Q: How can a minibinder cover exposed hydrophobic side chains while accommodating the charged groups around them? That is the problem at this site on a DNA-binding protein from Periweissella.

The target is: MTEQRLADNQFPRLMNKRVLCDYLGVSAPIVDNLIKFDGLNAAAFTPSRNGGKTNTLFIKERVLEWELKVGL

The starting binder is: SRLSPEEFVEVMRRLGASSEEVIAGVAFLAEAALARELPAAAETREYRRSKVLAIYHFRKNPRHREVFRELLRRLEGVSAEEMRRELRRLEAQ

The two are predicted to dock like this:
């Protein structure tokens, strides 16, 4: 039993990639591979009013669905 | 039939699993065993991290992942302590 348990609810519902890396507990290169090759891009959300920029966000509920879908 | 953690490692190595795959697999098995003993453990960052790392390391070889899933059932009687002992042995190599 660890004393340093992090609650899921301490993470925002919309996460940029940096926060997503922290949420999943893995490095950015690993997350990039999961997005590109393992279906994590299905959790992505791109705001429709970016003013010419795209700031991809990941929806926490969809990330959890991805984890269950590709799970072990 | 039931497997010991050491037998699990041997099966995966015979399939050609890398050290990274084996270590990630055993690390997740330890967290899964802890979650059976203490259900709140399944809600921790450490559980998610271990699961995501196992998903990642098995991605290149779906056959290794498929065998891992099958063997998981045979390890349900193994305690978190037993799995962590094997993990420590693997990490010391």
């Amino acid at each position: 039993m660890t004393e340093q348990r992090l609650a899921d609810n301490q993470f925002p519902r919309l996460m940029n990639k940096r926060v997503l890396c922290d949420y999943l507990g893995v490095s950015a290169p690993i997350v990039d591979n999961l997005i590109k090759f393992d279906g994590l891009n299905a959790a992505a959300f791109t705001p429709s009013r970016n003013g010419g920029k795209t700031n991809t966000l990941f929806i926490k509920e969809r990330v959890l669905e991805w984890e269950l879908k590709v799970g072990l | 039939s039931r497997l010991s953690p050491e037998e699990f490692v041997e099966v995966m190595r015979r399939l050609g699993a890398s050290s990274e795959e084996v270590i990630a697999g055993v690390a997740f098995l330890a967290e899964a065993a802890l979650a059976r003993e203490l259900p709140a453990a399944a809600e921790t960052r450490e559980y998610r991290r271990s699961k995501v790392l196992a998903i990642y390391h098995f991605r290149k070889n779906p056959r290794h992942r498929e065998v891992f899933r099958e063997l998981l059932r045979r390890l349900e009687g193994v305690s978190a302590e037993e799995m962590r002992r094997e993990l420590r042995r693997l990490e010391a190599q």

A: Initially, binder helix 3 lies across the target's L24, V26 and I30, near acidic D8, D38 and E67, while helices 2 and 4 meet its last residue, L72. Every structure and outcome here is predicted rather than measured. Substituted positions are always the binder's, and the residues they touch are the target's.

Q: What happens with R45→K/R49→A?

A: These helix 3 arginines hydrogen-bond to the backbone of D22 and G25, respectively. The mutant ranks worse than the start. Both replacements still touch the target, but the bonds disappear, probably explaining the drop.

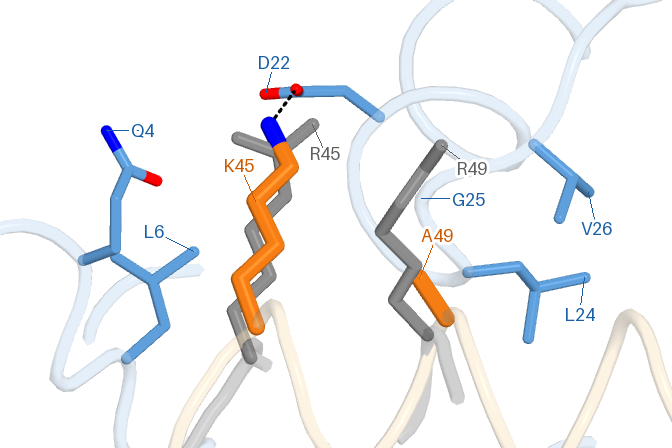
R45→K/R49→A near target D22 and G25, with old side chains gray, new ones orange and target residues blue. Only one of the repeated predictions is pictured each time, with dashes for its possible hydrogen bonds; the text follows the consensus of the predictions, so the two can differ.

Q: And L53→D/R69→Y?

A: L53 rests on V26, while R69, in helix 4, bonds to the G71 backbone. This ranks far worse, with no reliable binding arrangement. Aspartate may suit the nonpolar valine poorly, though either substitution could be responsible.

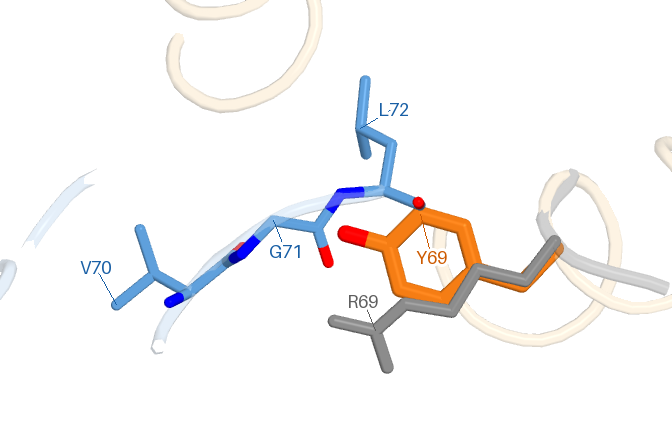
R69→Y beside target V70, G71 and L72.

Q: What about L53→Q/L72→I?

A: L53 covers V26, and the binder's L72 grazes the target's L72. The pair ranks lower. Both contacts persist, but binder R45 loses its backbone bond. Polar glutamine may be a poorer partner for valine.

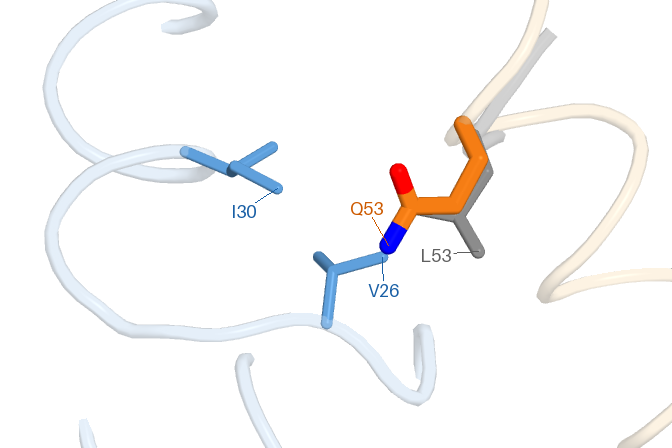
L53→Q near target V26 and I30.

Q: How does A41→L/R48→E fare?

A: Loop residue A41 brushes R5, and R48 forms salt bridges with D8 and E67. The mutant ranks worse. L41 makes no lasting contact, while E48 pairs with R5 but sits near E67, suggesting repulsion where there was attraction.

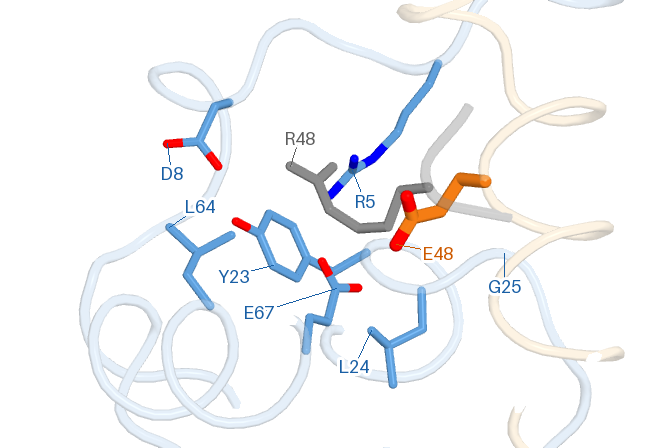
R48→E among target R5, D8 and E67.

Q: And F28→Y/L53→E?

A: F28, in helix 2, touches target L72, and L53 touches V26. It ranks lower. Those contacts survive, but binder R49 loses its bond to G25. A polar residue at 53 is again a plausible cause, though never tested alone.

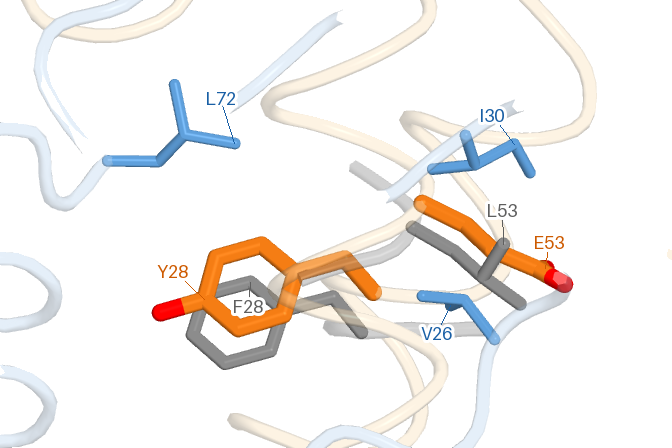
F28→Y/L53→E with target V26, I30 and L72.

Q: What does K51→M/Y56→R do?

A: K51 lies against E67, and Y56 against I30, N33 and L34. The mutant ranks far lower and cannot be placed confidently. Trading an aromatic ring for a charge on that largely nonpolar patch may be costly.

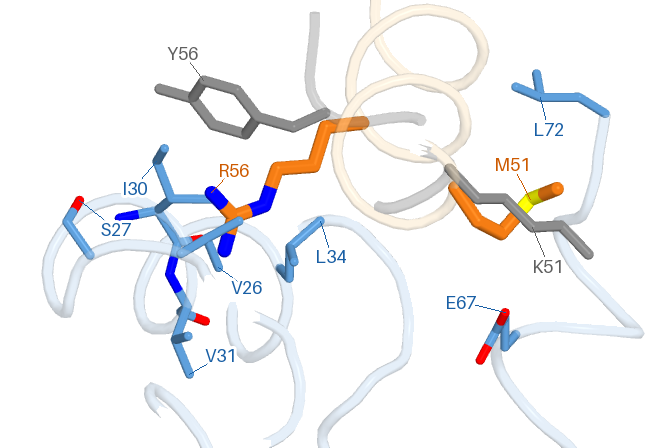
K51→M/Y56→R near target I30, L34 and E67.

Q: How about F28→E/A40→I?

A: F28 meets target L72, while loop residue A40 has no consistent partner. This ranks far worse, without a dependable docked structure. A carboxylate probably makes a poor neighbour for leucine, although A40→I could also disturb the binder.

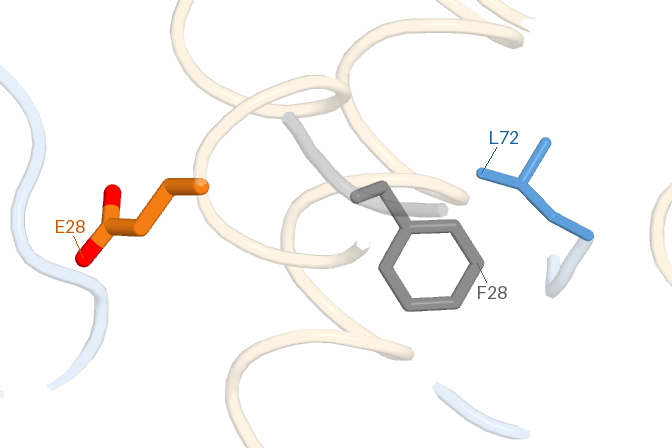
F28→E beside target L72.

Q: And I55→R/L72→R?

A: I55, in helix 3, contacts target V70 and L72, and binder L72 only skims the latter. The mutant ranks better and becomes the running best. R55 forms a salt bridge with D38 and bonds to the W66 backbone while keeping its packing. R72 bonds to target L72's backbone. Arginine's long stem and charged tip seem to suit this mixed surface, but the credit cannot be divided.

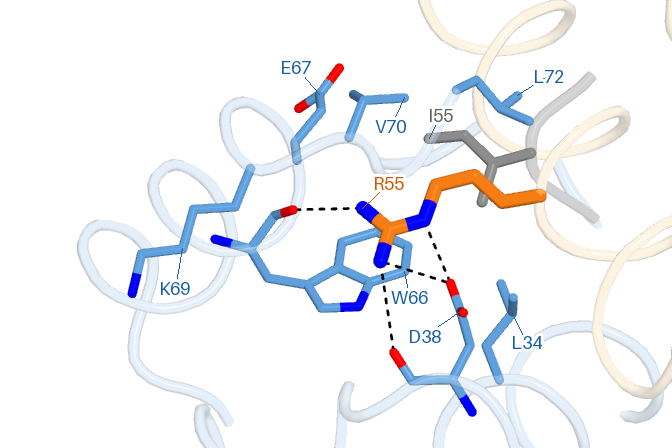
I55→R among target D38, W66, V70 and L72.

Q: What comes of T44→Y/R65→Q?

A: Loop residue T44 now lacks a steady contact, and R65, in helix 4, touches G71 and L72. Ranking higher, this pair is carried forward too. Y44 brushes R5 and L6, Q65 retains L72, and binder Y56 regains L34. These small shifts do not clearly explain the gain.

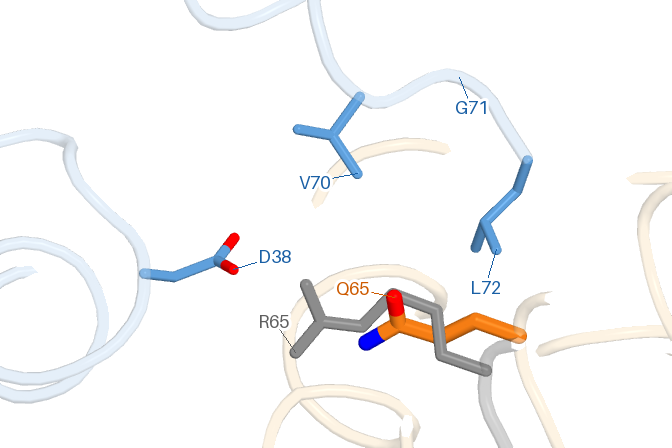
R65→Q near target G71 and L72.

Q: And Y44→L/A54→G?

A: Y44 lightly touches R5 and L6, as A54 does L72. It ranks far worse than the running best, with no trustworthy placement. Such light contacts explain little, but glycine may destabilize helix 3.

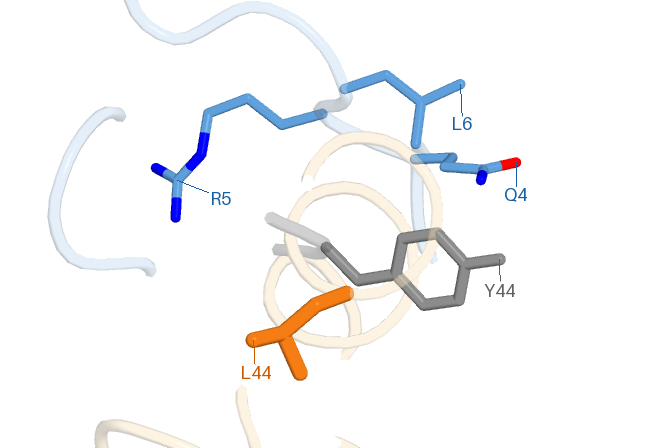
Y44→L near target Q4, R5 and L6.

Q: What about R59→E/R69→M?

A: R59 hydrogen-bonds to N33, and R69 lies against G71 and L72. The mutant ranks much lower, and its position is uncertain. Glutamate might be repelled by nearby target D38, while methionine's side chain cannot donate hydrogen bonds to the target's tail.

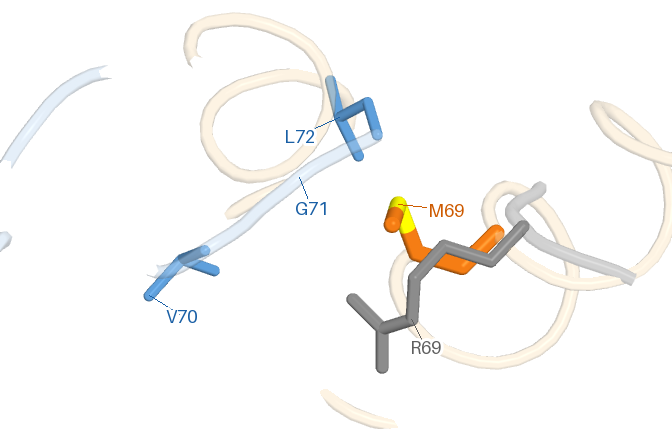
R69→M beside target V70, G71 and L72.

Q: How does R45→V/R55→Q compare?

A: R45 bonds to the D22 backbone, and R55 engages D38 and W66. This ranks far worse, yielding no convincing complex. Valine cannot supply that hydrogen bond, nor glutamine a salt bridge, so both may contribute.

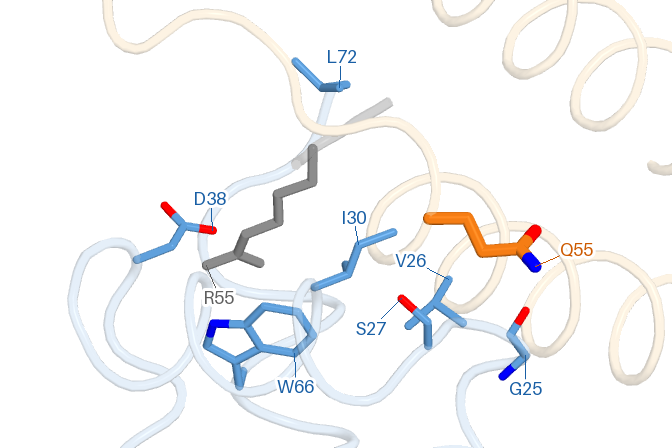
R55→Q near target D38 and W66.

Q: And R55→E/Q65→E?

A: R55 pairs with D38, while Q65 touches L72. The mutant ranks far lower, with no settled binding mode. Added negative charge near target D38 is a likely cause.

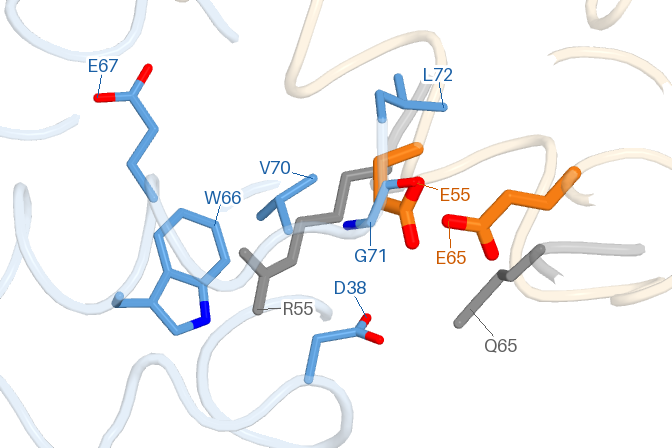
R55→E/Q65→E with target D38, W66 and L72.

Q: What happens with Y44→R/F68→M?

A: Y44 skims R5 and L6, and F68, in helix 4, presses on L72. It ranks about the same, so the running best stays. R44 grazes Q4, M68 only brushes L72, and binder R59 gains contact with D38. Both positions seem to allow some variation.

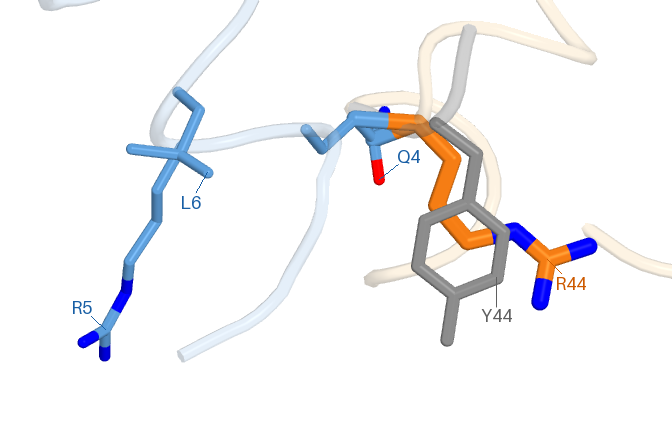
Y44→R near target Q4, R5 and L6.

Q: And Y44→T/K60→R?

A: Y44 has those same light contacts, and loop residue K60 has no steady one. This ranks worse. T44 makes no lasting contact and R60 reaches F37, while binder K51 and R55 lose packing on E67 and V70. Together with T44→Y earlier, this hints that tyrosine is preferable to threonine.

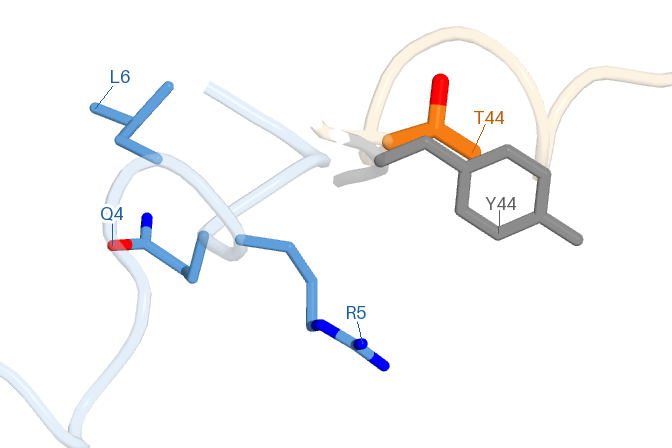
Y44→T near target Q4, R5 and L6.

Q: What does V52→I/R55→Y do?

A: V52 nestles against L24, V26 and W66, and R55 pairs with D38. The ranking is essentially unchanged, and neither substitution is kept. I52 retains the same partners, Y55 hydrogen-bonds to D38, and binder R59 takes over the salt bridge, which may compensate.

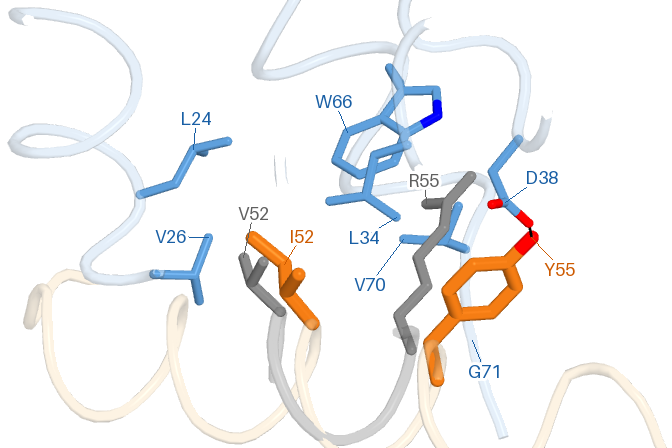
V52→I/R55→Y among target L24, V26, D38 and W66.

Q: How about R45→M/R49→K?

A: The arginines bond to the backbone at D22 and G25. The mutant ranks far worse. M45 lies against F11 and Y23, and K49 touches G25, but both bonds are gone. As with R45→K/R49→A, packing apparently cannot replace them.

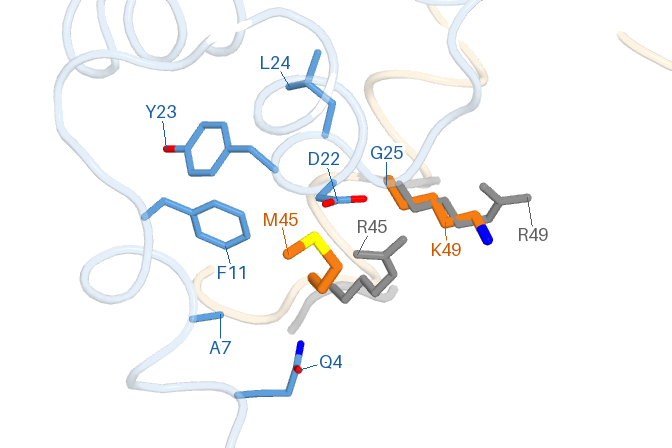
R45→M/R49→K near target F11, D22, Y23 and G25.

Q: And A54→R/R72→K?

A: A54 grazes target L72, whose backbone R72 bonds to. This ranks much lower, with no reliable fit. Arginine may crowd position 54, and lysine may fail to reproduce the bond.

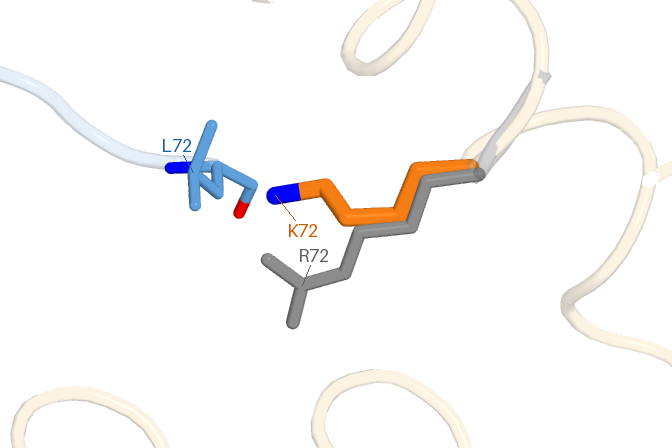
Binder R72→K beside target L72.

Q: What about Q65→R/R69→N?

A: Both touch L72, and R69 also meets G71. The mutant ranks better and becomes the running best. N69 bonds to the L72 backbone, and the restored R65 touches L72, despite a like charge nearby at target K69. Binder K51 gains a bond to the K69 backbone, and A54 settles against L72. A short amide may fit the tail better, though its effect is not isolated.

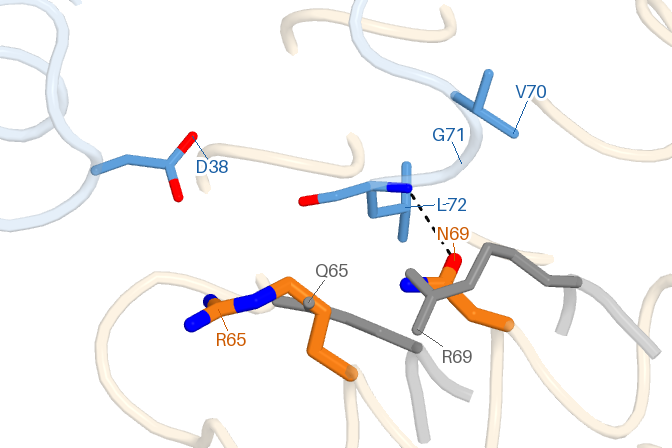
Q65→R/R69→N beside target V70, G71 and L72.

Q: Which design is best overall?

A: That one, carrying T44→Y/I55→R/R69→N/L72→R. It ranks far better than the start, with a confidently predicted interface.

Its sequence is: SRLSPEEFVEVMRRLGASSEEVIAGVAFLAEAALARELPAAAEYREYRRSKVLARYHFRKNPRHREVFNELRRRLEGVSAEEMRRELRRLEAQ

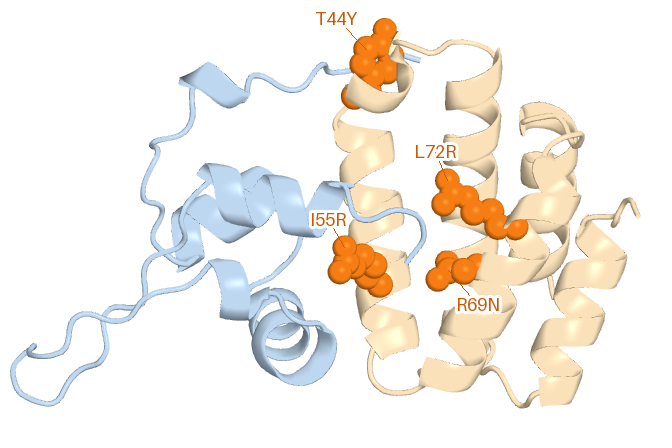
The final complex, with the target pale blue, the binder pale orange and side chains differing from the start as orange spheres.

Q: What does this target want from a binder?

A: The predictions favor a hydrophobic face on helix 3: valine or isoleucine at 52, leucine at 53 and tyrosine at 56, covering target L24, V26, I30 and L34. Around it, they favor arginines at 45 and 49 for backbone bonds, arginine at 48 for target D8 and E67, and a hydrogen-bond donor at 55 for D38. The target's L72 is best surrounded by nonpolar binder residues such as F28, A54 and F68, with N69 and R72 bonding to its backbone.

They disfavor mutants with polar residues at 53, acids at 28, 48, 55 or 59, arginine at 56, and glycine or arginine at 54. Because the substitutions come in pairs, each single-position preference remains an inference.